# Mutating a minibinder against a Gordonia tail assembly chaperone

Our target is a tail assembly chaperone from Gordonia: MAKHIITPADSPDVQVEFEIPRAGKAPLEFTVPRIDYSADFEKRLADWAGERMKVTQDGDGADVVPDPISDREAIIAQLRIAGNLKAATVKQIETLTNGELNQIYGIWTEQSKVTVGESEASDS

We start from this minibinder: MSLFEAIFESSTSPEELQKFFQVIYRAAARRRRRRDDDDDDDDDDEDAALKRLREKLIEYFVFWWARRDDPRPIIREMAEIAEALL

The structures and binding outcomes here are all predictions, with no measured affinity behind them.

## F21->W and R54->E

Our first candidate, with F21->W and R54->E, is expected to be a weaker binder than the start. Binder position 21 trades target V65 for V55, and position 54 loses its hydrogen bonds to the backbone of target G50 and M53. Glutamate cannot donate such bonds, which may be the cost. The start remains the incumbent, our best design so far.

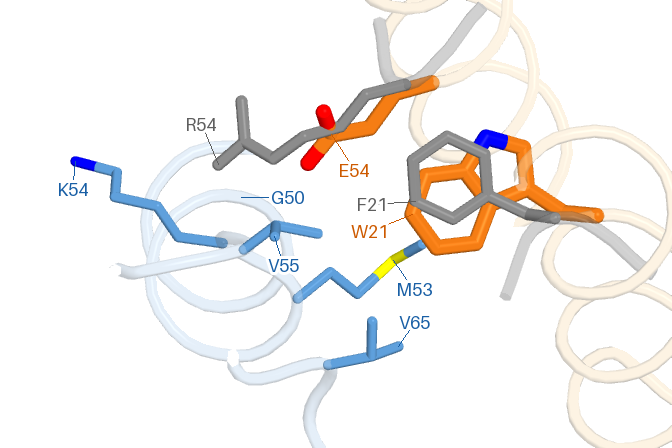
R54->E and F21->W, with old side chains gray and new ones orange, beside target G50, M53, K54, V55 and V65 in blue. The close-ups each come from a single predicted structure, whose polar contacts are dashed; a bond that most other predictions lack is treated as absent in the text.

## F61->Y and R67->F

Pairing F61->Y with R67->F is predicted to be strongly deleterious. In the incumbent, F61 nestles among target L45, W48, A49, M53, I69 and A74, while binder R67 forms a salt bridge with target E42. Burying a hydroxyl or removing that charge could hurt, but the new complex is too uncertain to interpret.

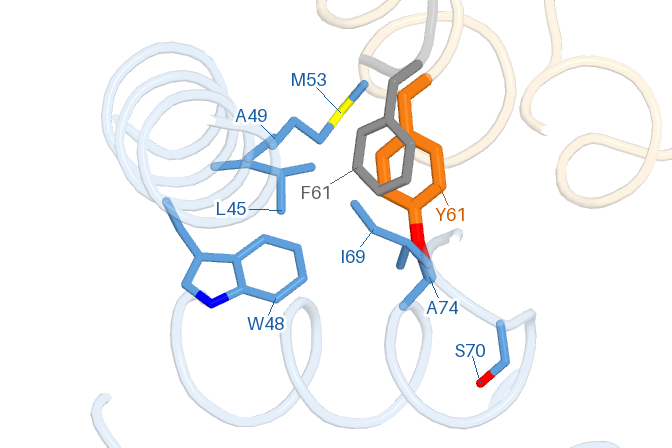
F61->Y among target L45, W48, A49, M53, I69 and A74.

## E15->R, D38->E and A66->L

The combination of E15->R, D38->E and A66->L is computed to be favorable. Binder E15 sits near the target's acidic D71, so arginine plausibly relieves repulsion. Leucine at 66 offers more nonpolar surface to the same target partners, F41 and E42, while loop position 38 has no lasting contact. All three mutations enter the incumbent.

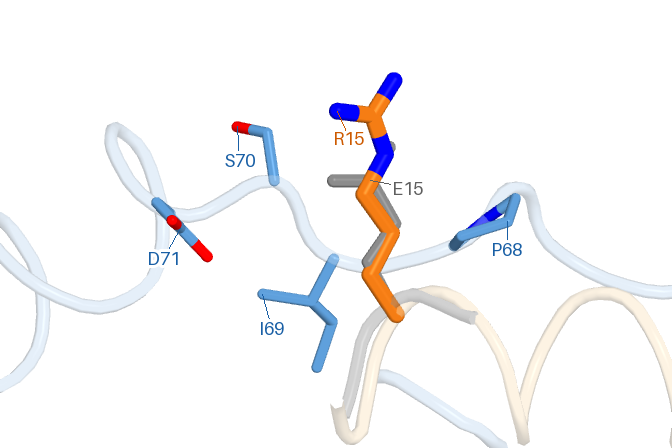
E15->R near target P68, I69, S70 and D71.

## I58->L and L66->F

With I58->L and L66->F, we expect a much weaker binder. The incumbent's I58 lies against target A46, A49 and G50, and its L66 against target F41 and E42. Altered branching or added bulk may spoil the fit, though the candidate cannot be placed reliably.

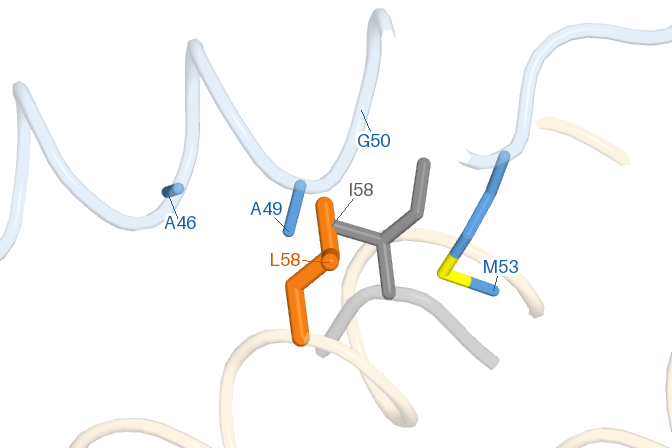
I58->L beside target A46, A49, G50 and M53.

## Q22->T, I58->V and W65->A

Together, Q22->T, I58->V and W65->A are predicted to be deleterious. Binder W65 spans target D71, A74, I75, Q78 and Y105, a surface alanine cannot cover. Threonine at 22 keeps only target P68, valine at 58 lets go of target G50, and the binder shifts. Losing the large ring is a likely contributor.

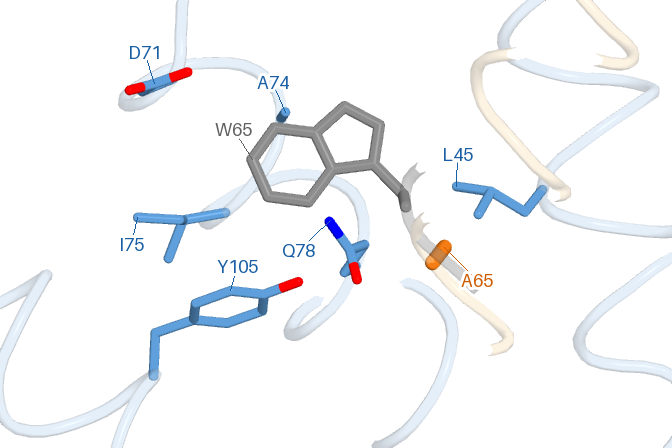
W65->A with target L45, D71, A74, I75, Q78 and Y105.

## F21->A, R32->Y and V62->Y

Next come F21->A, R32->Y and V62->Y, computed to be highly unfavorable. The incumbent's F21 only grazes target V65, its R32 pairs with target D63, and its V62 tucks against target E42 and A46. Tyrosine might crowd that last site, but we have no trustworthy new structure to check.

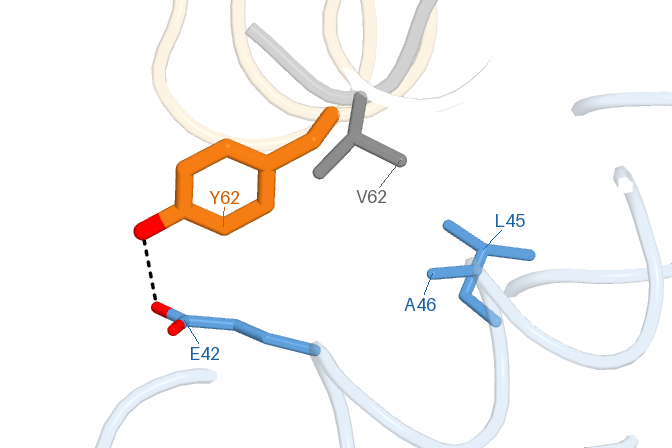
V62->Y beside target E42, L45 and A46.

## Q18->F, V62->F and W65->L

A candidate carrying Q18->F, V62->F and W65->L is expected to be a far weaker binder. Its placement is unresolved, so we reason from the incumbent. Phenylalanine cannot reproduce binder Q18's hydrogen bond to the target's I69 backbone, position 62 again receives a bulky ring, and position 65 loses one. Any of these could contribute.

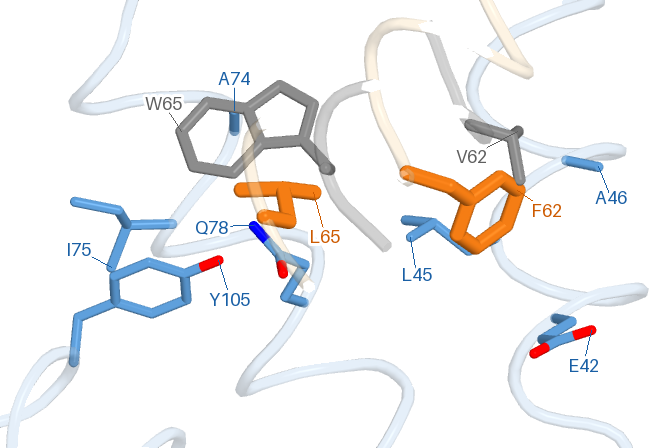
W65->L and V62->F with target E42, L45, A46, A74, I75, Q78 and Y105.

## I58->V and R67->G

I58->V with R67->G is predicted to be beneficial. Valine keeps target A46, A49 and G50 and adds M53, while binder V62 gains target L45. Perhaps the smaller side chain lets the helices settle closer. Binder R67 has no persistent contact by this stage, and neither does glycine. We carry both mutations forward.

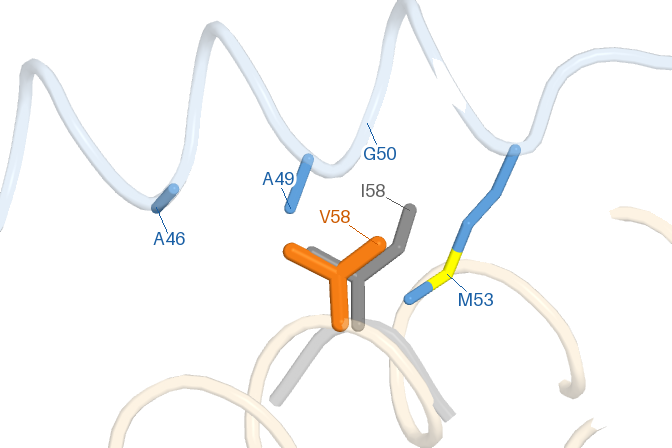
I58->V against target A46, A49, G50 and M53.

## Q22->I and W65->L

The pair Q22->I and W65->L is computed to be very unfavorable. Isoleucine adds target M53 but drops the hydrogen bond to the target's P66 backbone. Leucine meets target L45, A74 and Q78 but misses D71, I75 and Y105, suggesting that position 65 needs breadth as well as hydrophobicity.

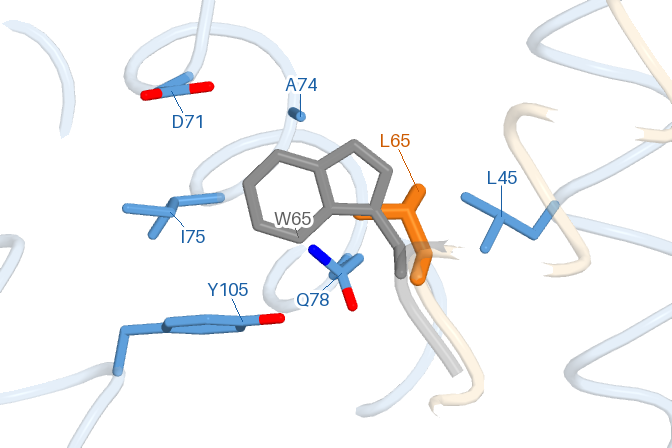
W65->L among target L45, D71, A74, I75, Q78 and Y105.

## R15->A, Y25->K and V58->K

We expect a much weaker binder from R15->A, Y25->K and V58->K. The incumbent's R15 is peripheral, but its Y25 rests on target V55 and V65 and hydrogen-bonds to D63. Lysine removes that ring, and at 58 it would bring charge to a nonpolar patch. No dependable arrangement emerges to separate these explanations.

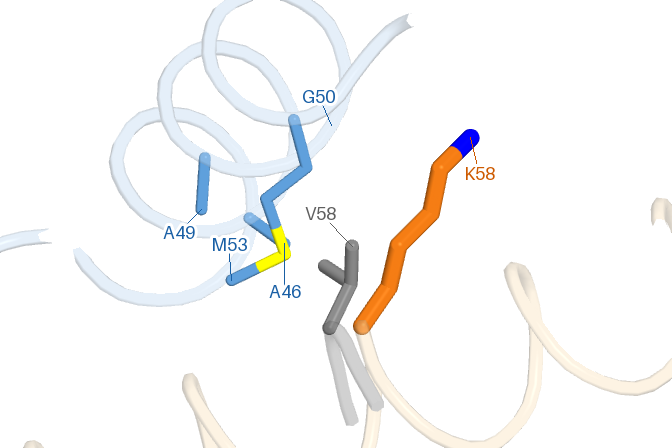
V58->K, laid onto the earlier design's pose, near target A46, A49, G50 and M53.

## Q22->E and L66->F

Combining Q22->E and L66->F is predicted to be severely deleterious. Glutamate loses target V65 and the bond to the P66 backbone, while phenylalanine reaches target I35 as well as F41 and E42. The binder moves and its Q18 loses hold, possibly to make room for the ring.

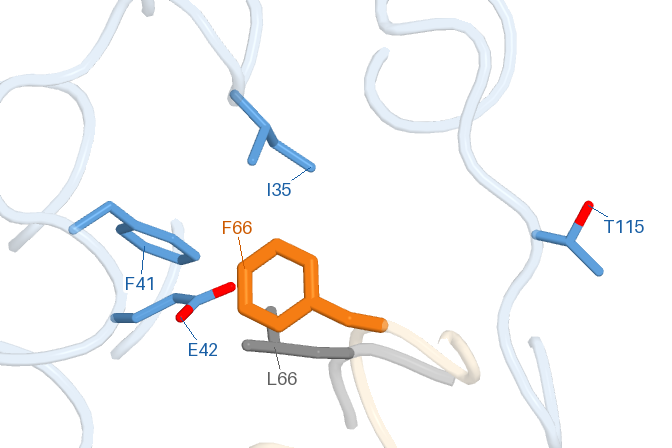
L66->F with target I35, F41, E42 and T115.

## F61->V and F63->L

F61->V plus F63->L is computed to be unfavorable. Of the target's hydrophobic pocket, valine reaches only M53, and binder W65 loses target D71 and I75. Position 63 hardly engages the target either way, so an underfilled pocket is the likelier cause.

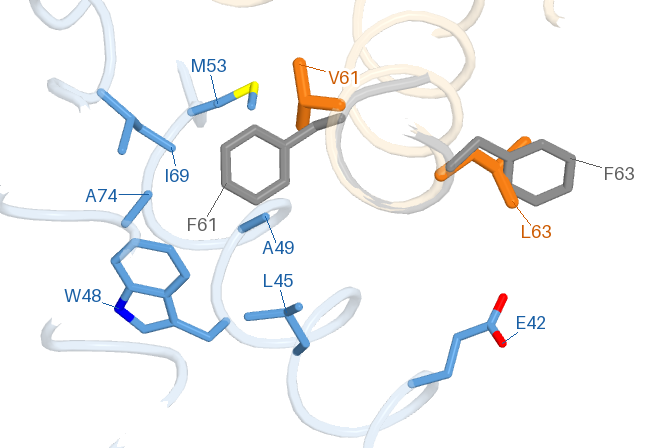
F61->V and F63->L with target E42, L45, W48, A49, M53, I69 and A74.

## Q22->I and E46->Q

Now take Q22->I with E46->Q, predicted to be neutral. Isoleucine retains target V65 and P68 without the backbone hydrogen bond, and binder position 46 stays out of the interface. That bond seems dispensable, which points to W65->L as the problem in the earlier pairing. We keep the incumbent.

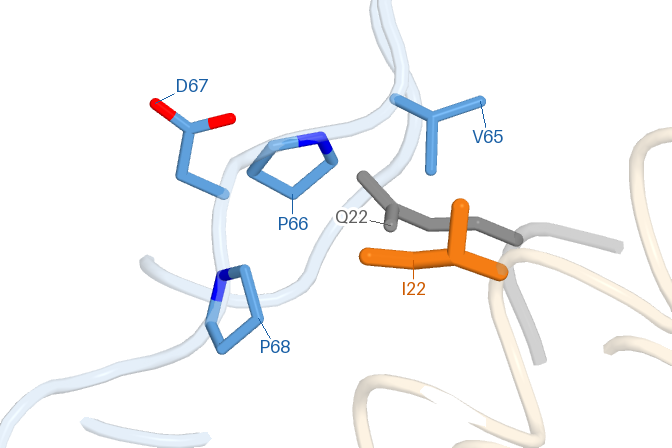
Q22->I alongside target V65, P66, D67 and P68.

## Q18->I and V58->N

The candidate with Q18->I and V58->N is expected to be a far weaker binder. Isoleucine's side chain cannot bond to the target's I69 backbone as glutamine does, and asparagine is a polar match for target A46, A49, G50 and M53. Both explanations are tentative, since the binding geometry is uncertain.

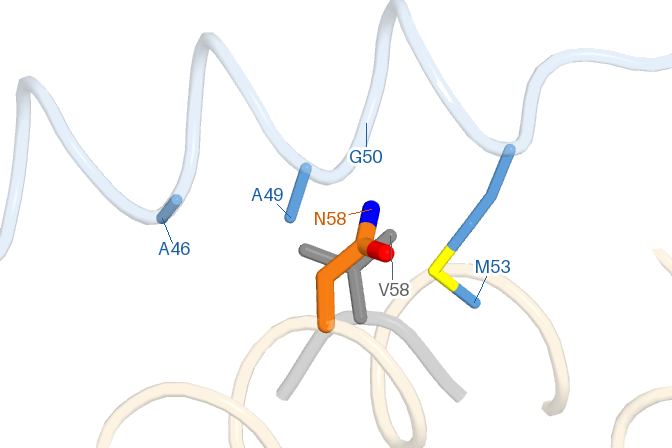
V58->N near target A46, A49, G50 and M53.

## S11->A and A29->R

S11->A and A29->R together are predicted to be beneficial. Arginine forms a salt bridge with target D63, where alanine offers no stable contact, and binder R15 and K19 settle onto target P68. Position 11 stays off the interface, making the charge pair the likelier reason. Both mutations join the incumbent.

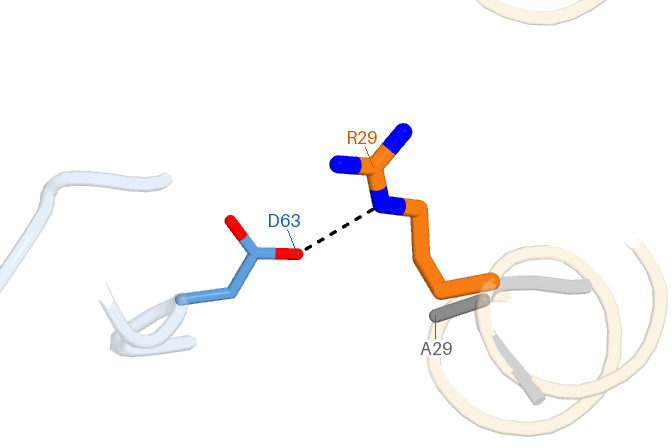
A29->R with target D63.

## K19->E, Q22->S and L66->Y

The trio K19->E, Q22->S and L66->Y is computed to be strongly unfavorable. Binder positions 19 and 22 now merely brush the target loop containing V65 and P68. Tyrosine at 66 reaches target I35, as phenylalanine does, and binder R68 loses its salt bridge to target E42. Both regions may contribute.

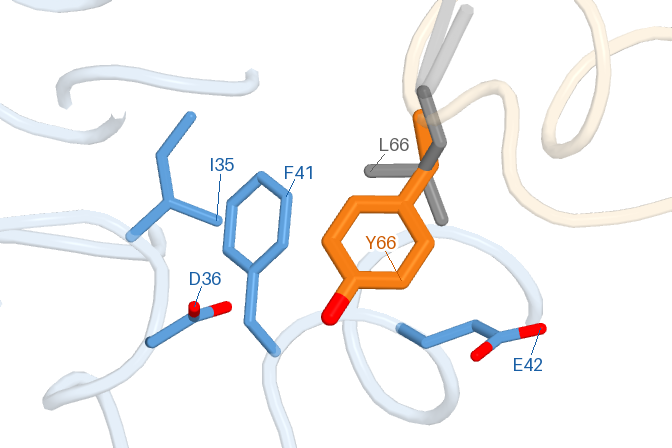
L66->Y beside target I35, D36, F41 and E42.

## S10->A and R31->Q

For S10->A with R31->Q, the prediction is neutral. Neither binder position holds a contact with the target before or after, which fits that result. The incumbent stands.

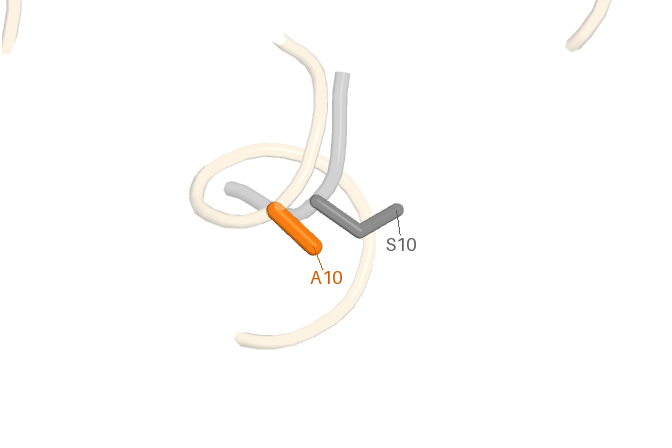
S10->A, with no target residue near enough to draw.

## K19->E, D41->E and D43->G

Introducing K19->E, D41->E and D43->G is predicted to be neutral. Position 19 loosens its contact with target P68, apparently at little cost, and binder positions 41 and 43 have no regular target partners. None is carried forward.

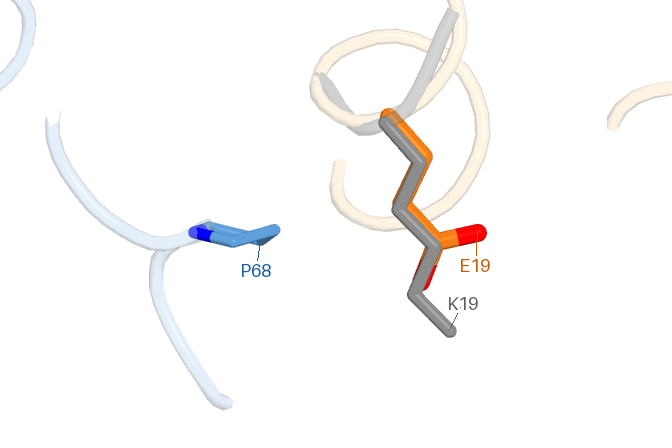
K19->E next to target P68.

## K19->E, Q22->R and R29->D

K19->E, Q22->R and R29->D give a candidate expected to be a much weaker binder. Position 19 keeps target P68, and arginine at 22 gains a salt bridge to target D67. However, aspartate at 29 faces target D63 with a like charge. The binder shifts, and its F61 loses target L45 and W48. Repulsion, the longer residue at 22, or both could be responsible.

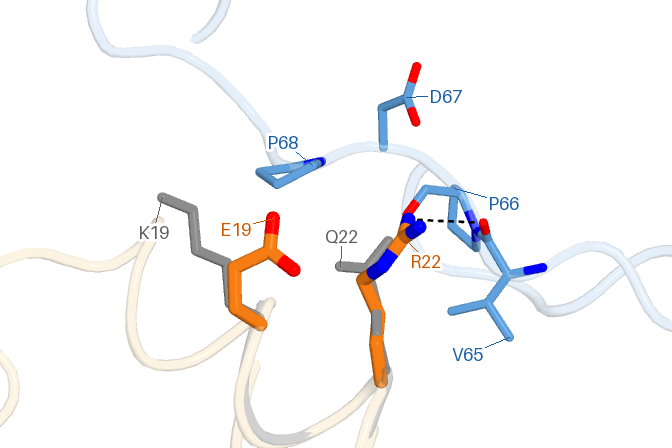
Q22->R and K19->E along target V65, P66, D67 and P68.

## S11->A, E15->R, A29->R, D38->E, I58->V, A66->L and R67->G

The incumbent with these mutations is our best design overall. It has a confidently modelled interface and is expected to be a far stronger binder than the start.

Here is its sequence: MSLFEAIFESATSPRELQKFFQVIYRAARRRRRRRDDEDDDDDDDEDAALKRLREKLVEYFVFWWLGRDDPRPIIREMAEIAEALL

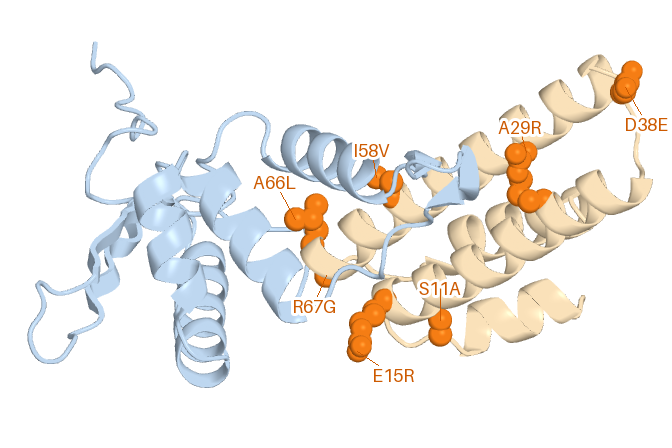
The whole final complex, target pale blue and binder pale orange, with side chains that differ from the start as orange spheres.

So what does this target want? The predictions favor a closely fitted hydrophobic face on the binder's third helix. Binder F61 fills the pocket around target L45, W48 and I69, and binder W65 spreads across target A74, I75, Q78 and Y105. Around them, the favored side chains are aliphatic: valine at 58 and 62, and leucine at 66.

On the second helix, they favor keeping binder Q18 and Y25 as hydrogen-bond donors, with arginine at 15 and 29 near the target's acidic D71 and D63. Position 22 accepts glutamine or isoleucine, both covering target V65 and P68, and position 19 tolerates charge reversal.

Because the mutations come in groups, individual lessons remain inferences. Still, the predictions argue against shrinking binder positions 61 or 65, aromatic rings at 62 or 66, polar residues at 58, and acidic ones at 15, 29 or 54.